# Side chains at an antibody interface with a cupin domain

The target is a cupin type-2 domain-containing protein from an Acidobacteriota bacterium: MTVNMFDELMEKEQMPGFKGRFVHTDRMTIVRWDIAEGAVLPEHSHSQEQITTILSGEFEMVIDGQPHQMVEGSVAVIPSNTVHKGRALTACRAFDVWSPVRDDYQ

The starting binder is an antibody Fv with heavy and light variable domains: VH: QVQLQQSGGGSVKPGGSLKLSCSASGFSITSYYMSWVRQTPEKRLEWVASMFSDRAPDYPDTVKGRFTISRDTVKNIVYLQMSSLRSEDTAMYYCVRYELGSAYWGQGTTVTVSS VL: DVLLTQTPLSLPVSLGEQASISCRSSQSIPKVFGGYYLEWYLQKPGQSPKLLIYKASDRASGVPDRFSGSGSGTDFTLKISRVEAEDLGIYYCFQGLYLPYTFGGGTKLEIK

Modelled complex:
């Protein structure tokens, strides 16, 4: 299906407080997250590079040891194999994009 | 070399207050989750506070409203302000720098709450 | 809250024996980023706790290979293949995924 509504995609709680609706292509994964207030993004890294956009709320992300407060309209680029972690300061909605595909989310 | 040097413990009566200090060297406290974990006389370990920024500290319900984790990023010191202390707060308090696959614990500071 | 129940509470062993310690979680711990955010610590007498195992099965730097962790979901195990005198102390499991973070009650490993 070429055109979809995110609200019609299956929601999956990938980790506590992170409910995502996923689209996978041959080369990319995107997700729209609904993130609970106080949800913790555990420390990790991955080979895929990542772009994170905050659509609403406040999310603090530590990227390669440097803290960044992300608010509505913030865009973060997370290069391949860069350690990151974070915490939702409020309930958030966000987009994440990875390239290549996040096989571990399929 | 990573070191966590703790101070500020002691004896206090119920209802009293204490402020614990954890001086960090060999790294910046702004880059890590800094935590406080206590060990009761019965040797139970209890997480009591964490932060990686001033805006989002976490506490269990047992201490929320009474304990405050804070920091001085210039001096590289993490604090635990304890108020309205109870006998069940008697413990050895550890400052912990956590990261996945590694944890550095301070030497511990004893807090005794008794009449 | 996630309750971690360790068994046994006391584990007397002879040097050179295998030891096995169980950690049961009151709710399932999901696999996140290729592992379970479940750790094992050893506290030797008079010392601060030290990390042995993270992500349920990965050894921390400098930890001998006689220590191994396994498990999934609600049941996790720490094994010591041949106990040495330096292994004596109290072992704790810890979950760092669900707030509030919680420790197991401890297992004292001691000489028969």
């Amino acid at each position: 299906m070429t055109v979809n509504m995110f609200d019609e995609l299956m929601e999956k709680e990938q980790m506590p407080g992170f409910k995502g609706r996923f689209v996978h292509t041959d080369r990319m994964t995107i997700v729209r997250w609904d993130i609970a207030e106080g949800a913790v993004l555990p420390e990790h890294s991955h080979s895929q590079e990542q772009i994170t956009t905050i659509l609403s709320g406040e999310f603090e992300m530590v990227i390669d040891g440097q803290p960044h407060q992300m608010v509505e309209g913030s865009v973060a680029v997370i290069p391949s194999n860069t350690v990151h972690k974070g915490r939702a300061l409020t309930a958030c909605r966000a987009f994440d994009v990875w390239s290549p595909v996040r096989d571990d989310y399929q | 070399q990573v070191q966590l040097q703790q101070s500020g413990g002691g004896s206090v009566k119920p209802g009293g207050s204490l402020k614990l200090s954890c001086s960090a060297s060999g790294f910046s406290i702004t880059s890590y989750y800094m935590s406080w974990v206590r060990q009761t006389p019965e040797k139970r370990l209890e997480w009591v506070a964490s932060m990686f920024s001033d805006r989002a500290p976490d506490y269990p319900d047992t201490v929320k409203g009474r304990f405050t984790i804070s920091r001085d990023t210039v001096k590289n010191i993490v604090y635990l302000q304890m108020s309205s202390l109870r006998s069940e707060d008697t413990a050895m308090y550890y400052c912990v720098r956590y990261e996945l696959g590694s944890a550095y614990w301070g030497q511990g500071t004893t807090v005794t709450v008794s009449s | 809250d996630v309750l971690l129940t360790q068994t046994p509470l006391s584990l007397p062993v002879s040097l050179g024996e295998q030891a096995s310690i169980s950690c049961r979680s009151s709710q399932s711990i999901p696999k996140v980023f290729g592992g379970y955010y479940l750790e094992w610590y050893l506290q030797k007498p008079g010392q601060s706790p030290k990390l042995l195992i993270y992500k349920a099965s990965d050894r921390a730097s400098g930890v001998p290979d006689r220590f191994s962790g396994s498990g999934s979901g609600t049941d996790f195990t720490l094994k010591i293949s041949r106990v040495e005198a330096e292994d004596l102390g109290i072992y704790y499991c810890f979950q760092g995924l669900y707030l509030p973070y919680t420790f197991g009650g401890g297992t004292k490993l001691e000489i028969k």

The site combines target strands around E60, V62 and K85 to R87 with two more stretches, M15 to P16 and L41 to H44. The heavy chain covers the strands and reaches E43, while the light chain meets the other two stretches. Numbering runs sequentially along each chain, so it differs from standard antibody schemes. Binder residues are labelled heavy or light, and unlabelled residues belong to the target.

Every structure and binding effect here comes from prediction, and none from measurement. Each candidate is built on the running best and compared with it.

## CDR-H2 and the acidic patch

If heavy S53A is made, the binder is predicted to bind the target far worse. Heavy S53, in CDR-H2, hydrogen bonds to E60. Alanine lacks the hydroxyl, and the candidate has no reliable docked structure. So small a change having so large an effect suggests that this bond helps hold the loop in place. Serine stays.

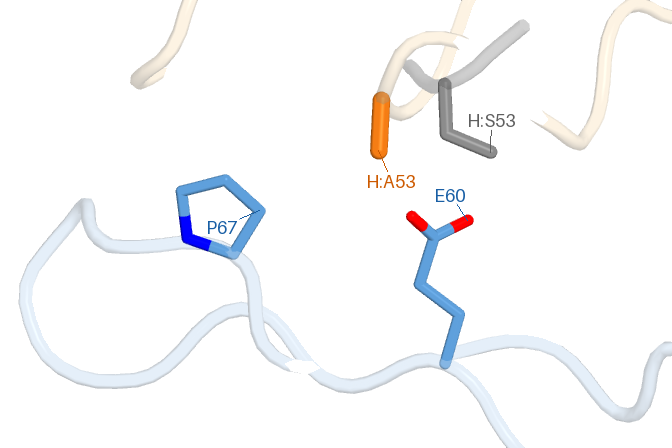
Heavy S53A beside target E60 and P67, with the old side chain in gray, the new one in orange and target residues in blue. Only one of the repeated predictions is pictured each time, with dashes for its possible hydrogen bonds; some don't hold up in repeat predictions, and the text doesn't count them.

Summary for heavy R55N: a neutral change in predicted binding. The arginine forms a salt bridge with E58 and lies against L89, whereas the shorter, uncharged asparagine only grazes Q69 and L89. Perhaps the salt bridge is worth little because water competes for both charges. With nothing gained, the running best keeps arginine.

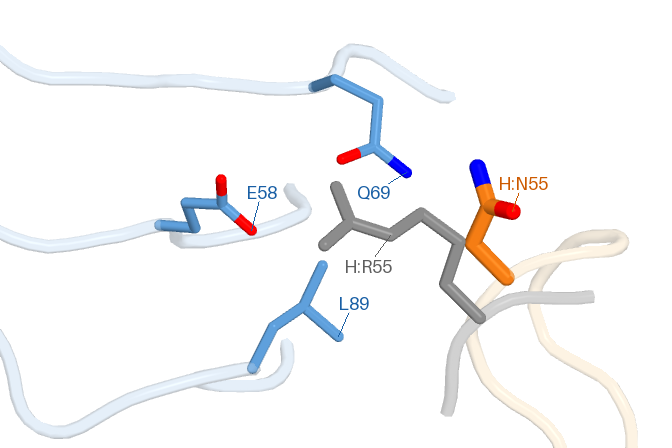
Heavy R55N with target E58, Q69 and L89.

The combination of heavy F52Y, light Y37F and light Y98V is likely a large setback. Heavy F52 rests across E60, V62, G86 and R87. Light Y37 touches P42 and hydrogen bonds to the E43 backbone, and light Y98 sits against P16. The swaps add a hydroxyl, remove a hydroxyl and remove a ring, respectively, and the model can no longer place the binder with confidence. No single swap can be blamed from this candidate, and none is kept.

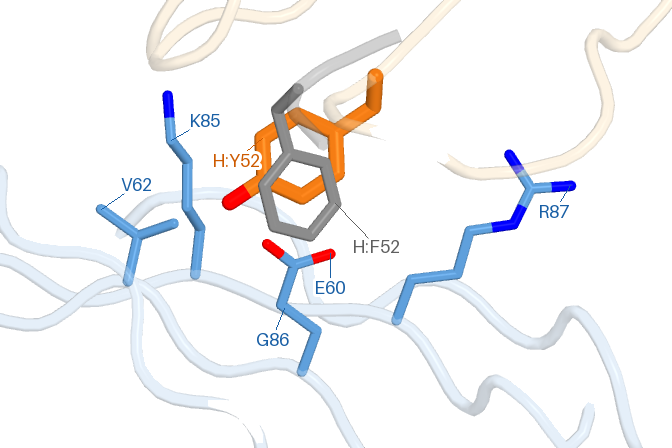
Heavy F52Y with target E60, V62, K85, G86 and R87.

## CDR-H1 and CDR-H3 near K85 and E43

Status of heavy Y32Q: predicted affinity improved over the running best. Both tyrosine and glutamine only brush K85 from this CDR-H1 position, so their own contacts don't explain the gain. Next door, the backbone of heavy S31 picks up a hydrogen bond to K85, which may reflect a small adjustment of the loop. The swap is carried forward.

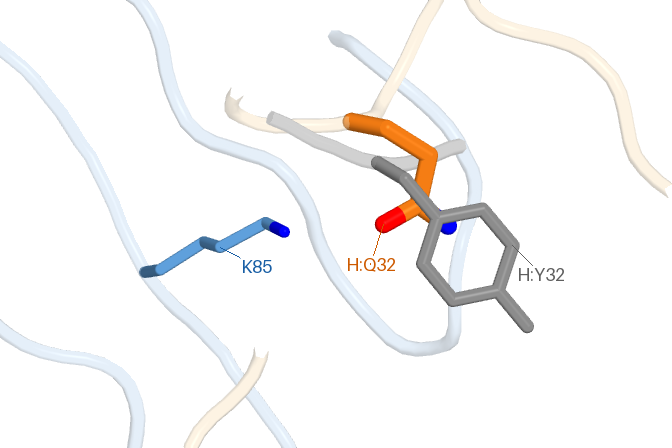
Heavy Y32Q near target K85.

If heavy E99S is made, the binder is expected to bind about equally well. Heavy E99, in CDR-H3, puts a negative charge close to the target's E43. Serine removes that pairing and offers E43 a hydrogen bond. This looks like favorable chemistry, but it brings no clear benefit here, and the running best keeps glutamate.

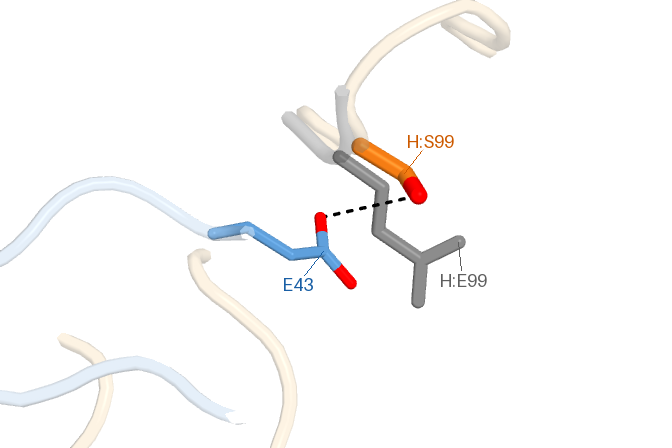
Heavy E99S near target E43.

## The light chain against M15, P16 and P42

Summary for light V32S: a large predicted setback. This CDR-L1 valine nestles against M15, as does its neighbor light F33. With serine, no dependable binding arrangement emerges. A small polar group is a poor partner for methionine, so the lost hydrophobic contact is a plausible cause. Valine stays.

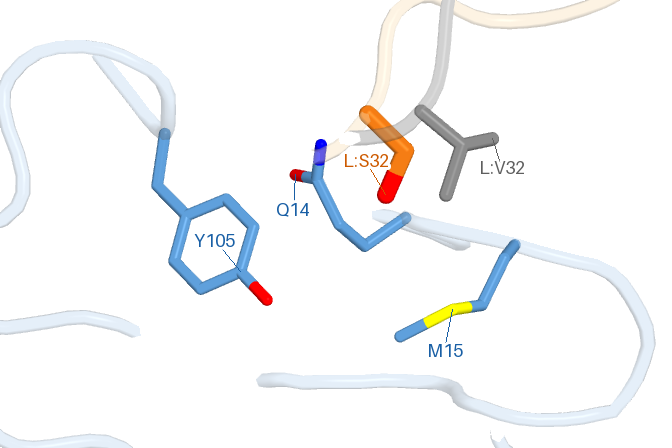
Light V32S with target Q14, M15 and Y105.

Light Y98K is likely a setback. The tyrosine, in CDR-L3, lies against P16, and aromatic rings commonly pair well with proline. Lysine offers a flexible chain and a charge in place of that flat surface, and the docking becomes uncertain. The ring probably matters, and the swap is dropped.

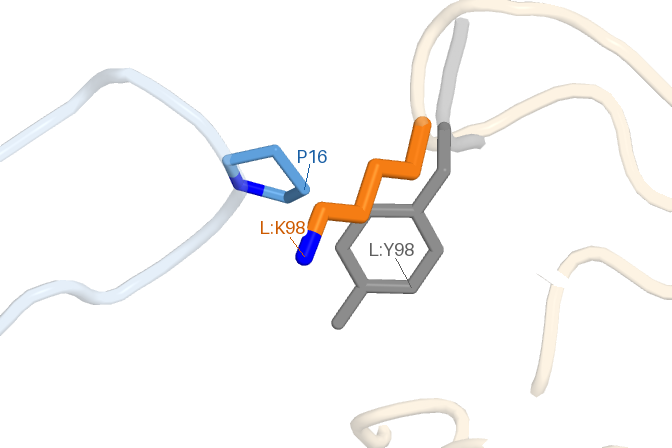
Light Y98K beside target P16.

Status of light Y37L: predicted affinity sharply diminished versus the running best. This CDR-L1 tyrosine does two jobs, covering P42 with its ring and bonding to the E43 backbone with its hydroxyl. Leucine is still hydrophobic but has neither feature, and the complex is no longer modelled convincingly. The candidate can't tell us which loss costs more. Tyrosine stays.

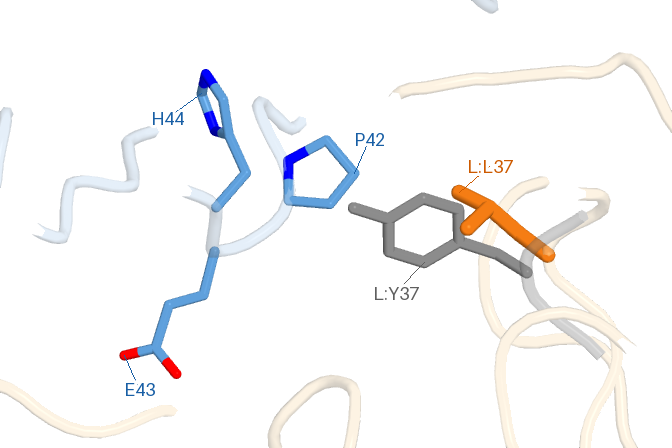
Light Y37L with target P42, E43 and H44.

## The heavy chain on the E60 and K85 strands

If heavy F52Y is made alone, the binder is predicted to bind worse. In the running best, the phenylalanine spans E60, V62, K85, G86 and R87. Tyrosine adds only a hydroxyl, yet its placement on the target becomes doubtful. The ring may fit too closely against these strands to take an extra polar group comfortably. Phenylalanine stays.

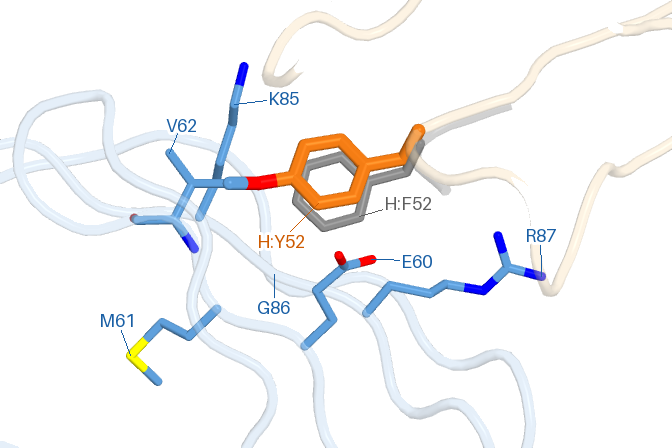
Heavy F52Y with target E60, M61, V62, K85, G86 and R87.

Summary for heavy S53Y: a major setback in predicted binding. Tyrosine has a hydroxyl too, but carries it much farther from the backbone than the serine that bonds to E60. No trustworthy complex results. Taken with alanine, this suggests that the position needs both small size and a hydrogen bond donor. The swap is dropped.

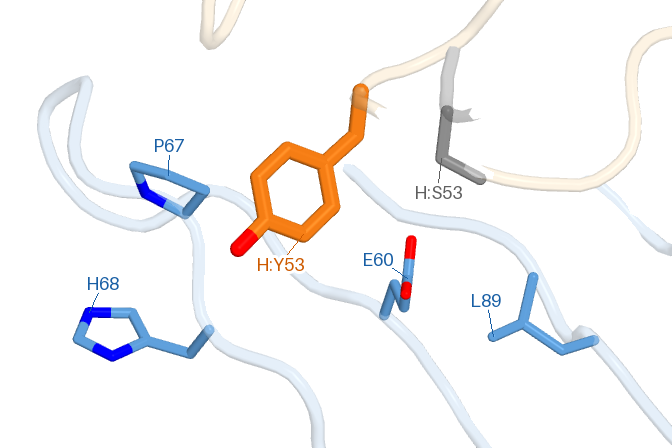
Heavy S53Y with target E60, P67, H68 and L89.

Heavy Y33T is likely a large improvement. In the running best, this CDR-H1 tyrosine makes only glancing contact with V40, K85 and R87, while threonine hydrogen bonds to K85. Nearby, heavy A56 trades a backbone hydrogen bond to R87 for close contact with that residue. One reading is that removing a bulky, underused ring lets the heavy loops settle better on the strands. The candidate becomes the running best.

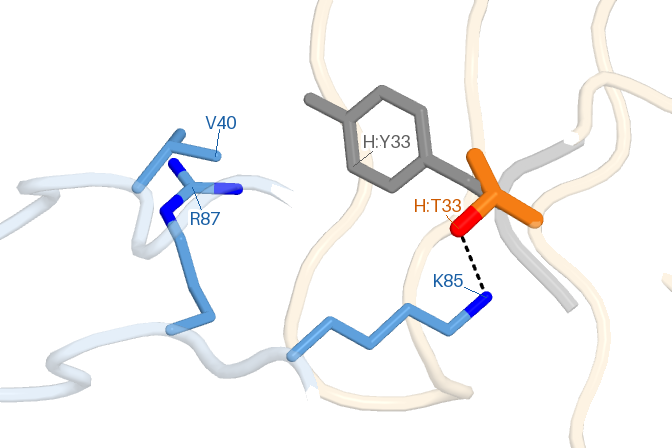
Heavy Y33T with target V40, K85 and R87.

## CDR-L3 and the heavy loops

Status of light L97F: predicted affinity retained from the running best. Leucine and phenylalanine both lie against P16. Elsewhere, heavy S31 loses its hydrogen bond to the G65 backbone and light V32 loses its contact with M15. The larger ring seems to be accommodated by a shift in the interface, with no net gain, so leucine stays.

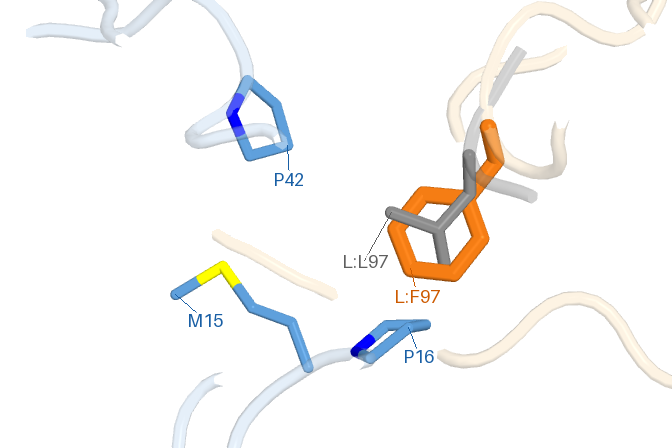
Light L97F with target M15, P16 and P42.

If heavy Q32Y, heavy Y98F and heavy E99S are made together, the binder is predicted to bind better. Heavy position 32 returns to tyrosine and still only skims K85. Heavy position 98, in CDR-H3, has no lasting target contact with either ring, and heavy position 99 is at the fringe of E43 before and after.

These contacts don't account for the gain. Less negative charge near E43 or a better-shaped CDR-H3 could contribute, but heavy E99S was neutral alone in an earlier background, and no swap can take the credit. All three are carried forward, so glutamine at heavy position 32 is evidently dispensable here.

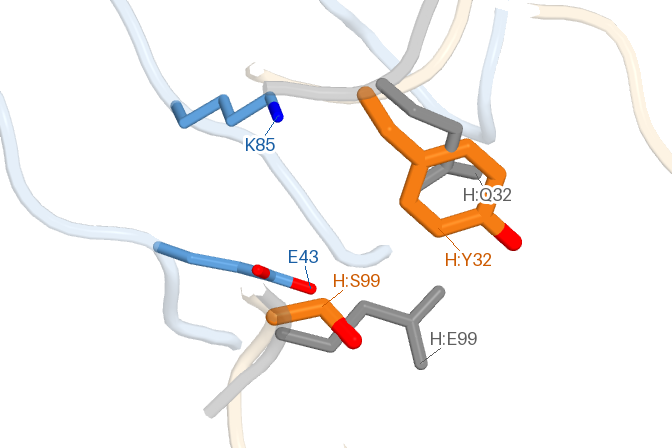
Heavy E99S and heavy Q32Y with target E43 and K85.

Summary for heavy T33Y, heavy S99E and light L99P together: a large predicted setback. Beforehand, all three positions make only faint contact: heavy T33 with K85, heavy S99 with E43, and light L99 with V40 and R87. Afterwards, the binder has no well-defined position on the target. Restoring the bulky tyrosine reverses an earlier gain, glutamate brings back charge near E43, and proline may constrain CDR-L3. Their effects can't be separated, and none is kept.

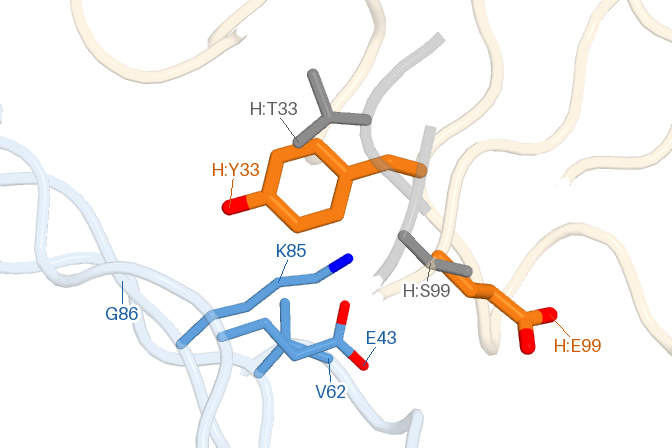
Heavy T33Y and heavy S99E with target E43, V62, K85 and G86.

Light L97V is likely a setback. Valine still meets P16, but it is shorter and branches close to the backbone, so it may cover the proline less well than leucine or phenylalanine. The heavy S31 backbone gains a hydrogen bond to K85, the same one seen with heavy Y32Q, so that bond alone is no guarantee of improvement. Leucine stays.

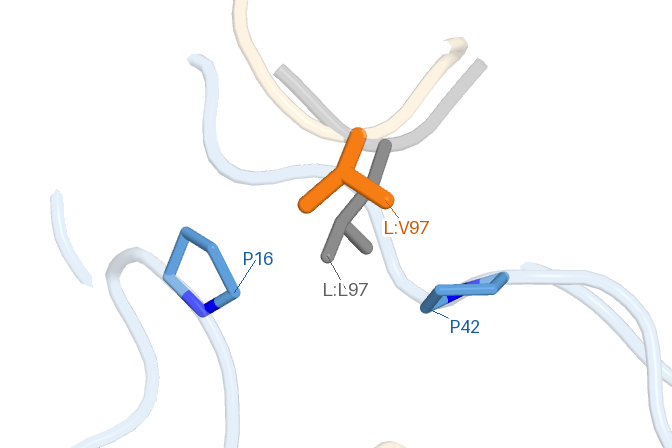
Light L97V with target P16 and P42.

## The G65 loop and neighboring strands

Status of heavy S31N: predicted affinity diminished versus the running best. Serine and asparagine both sit against G65 and hydrogen bond to its backbone, so the contacts leave the difference unexplained. The larger amide may simply fit less comfortably so near the target's main chain. Serine stays.

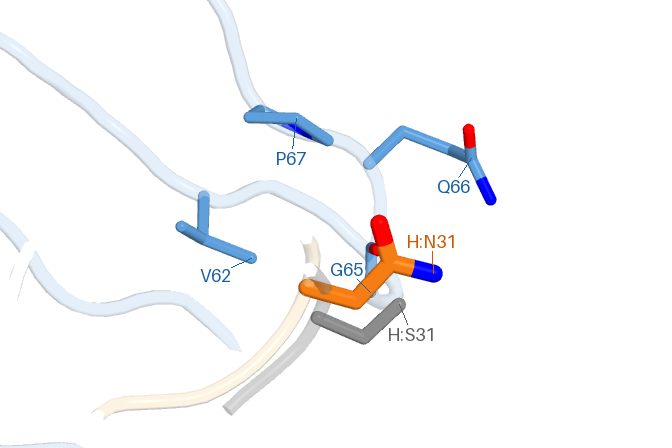
Heavy S31N with target V62, G65, Q66 and P67.

If heavy F52Y is made in this later background, the binder is predicted to bind worse. This time there is a structure to inspect. Tyrosine keeps the phenylalanine's contacts with E60, K85, G86 and R87, and adds hydrogen bonds to the backbone of E60, V62 and K85. Those bonds may not repay the cost of stripping water from the hydroxyl and fitting it against the strands, which would also fit the earlier result. Phenylalanine stays.

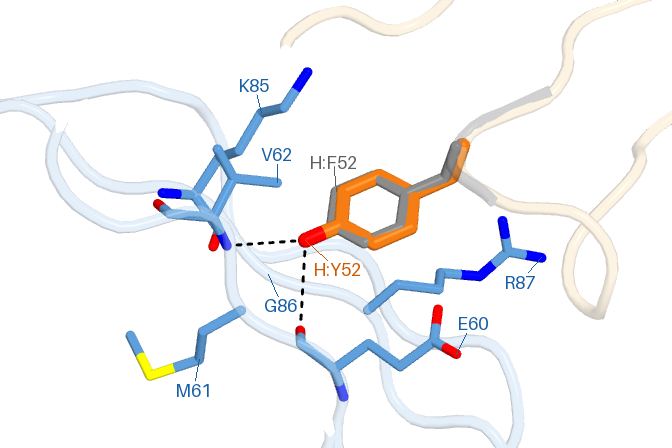
Heavy F52Y with target E60, M61, V62, K85, G86 and R87.

## What this target wants

The best design overall carries heavy Y33T, heavy Y98F and heavy E99S, with heavy position 32 back at tyrosine and the light chain unchanged. It is predicted to bind far better than the start, and its interface is modelled with confidence.

Its sequence is: VH: QVQLQQSGGGSVKPGGSLKLSCSASGFSITSYTMSWVRQTPEKRLEWVASMFSDRAPDYPDTVKGRFTISRDTVKNIVYLQMSSLRSEDTAMYYCVRFSLGSAYWGQGTTVTVSS VL: DVLLTQTPLSLPVSLGEQASISCRSSQSIPKVFGGYYLEWYLQKPGQSPKLLIYKASDRASGVPDRFSGSGSGTDFTLKISRVEAEDLGIYYCFQGLYLPYTFGGGTKLEIK

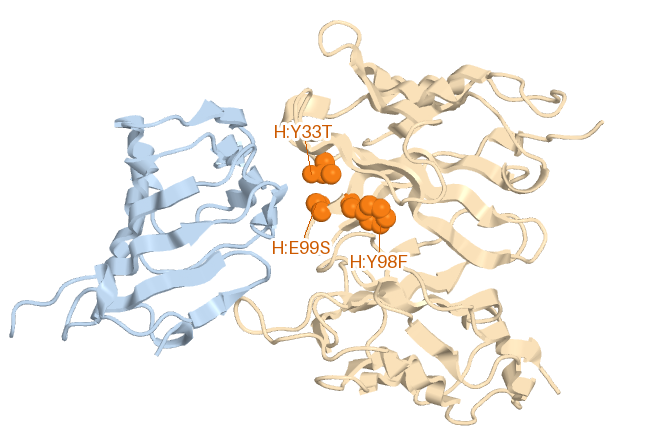
The whole final complex, with the target in pale blue, the binder in pale orange and the side chains that differ from the start as orange spheres.

On the strands, the predictions favor a plain aromatic ring at heavy F52 and small hydroxyl side chains around it: heavy S53 for E60, heavy S31 for the G65 backbone, and heavy T33 near K85. Threonine there gives the clearest single-swap gain, although its hydrogen bond to K85 does not persist in the best design. Heavy R55 tolerates asparagine despite losing its salt bridge. Heavy D58 pairs with R87 and heavy L100 meets E43, but neither is varied, so their importance is untested.

Around M15, P16 and P42, the predictions favor hydrophobic and aromatic cover: valine at light 32, tyrosine at light 37 and light 98, and leucine or phenylalanine at light 97. Light F33 also spans this patch and is untested. Heavy F98 and heavy S99 have support only as part of a combination.

The predictions argue against a hydroxyl on heavy F52, extra bulk at heavy 31, 33 or 53, and loss of the heavy S53 hydroxyl. They also disfavor smaller or more polar replacements at the light-chain contacts tried. Added hydrogen bonds are an unreliable guide on this surface, since they turn up in candidates with better, equal and worse predicted binding.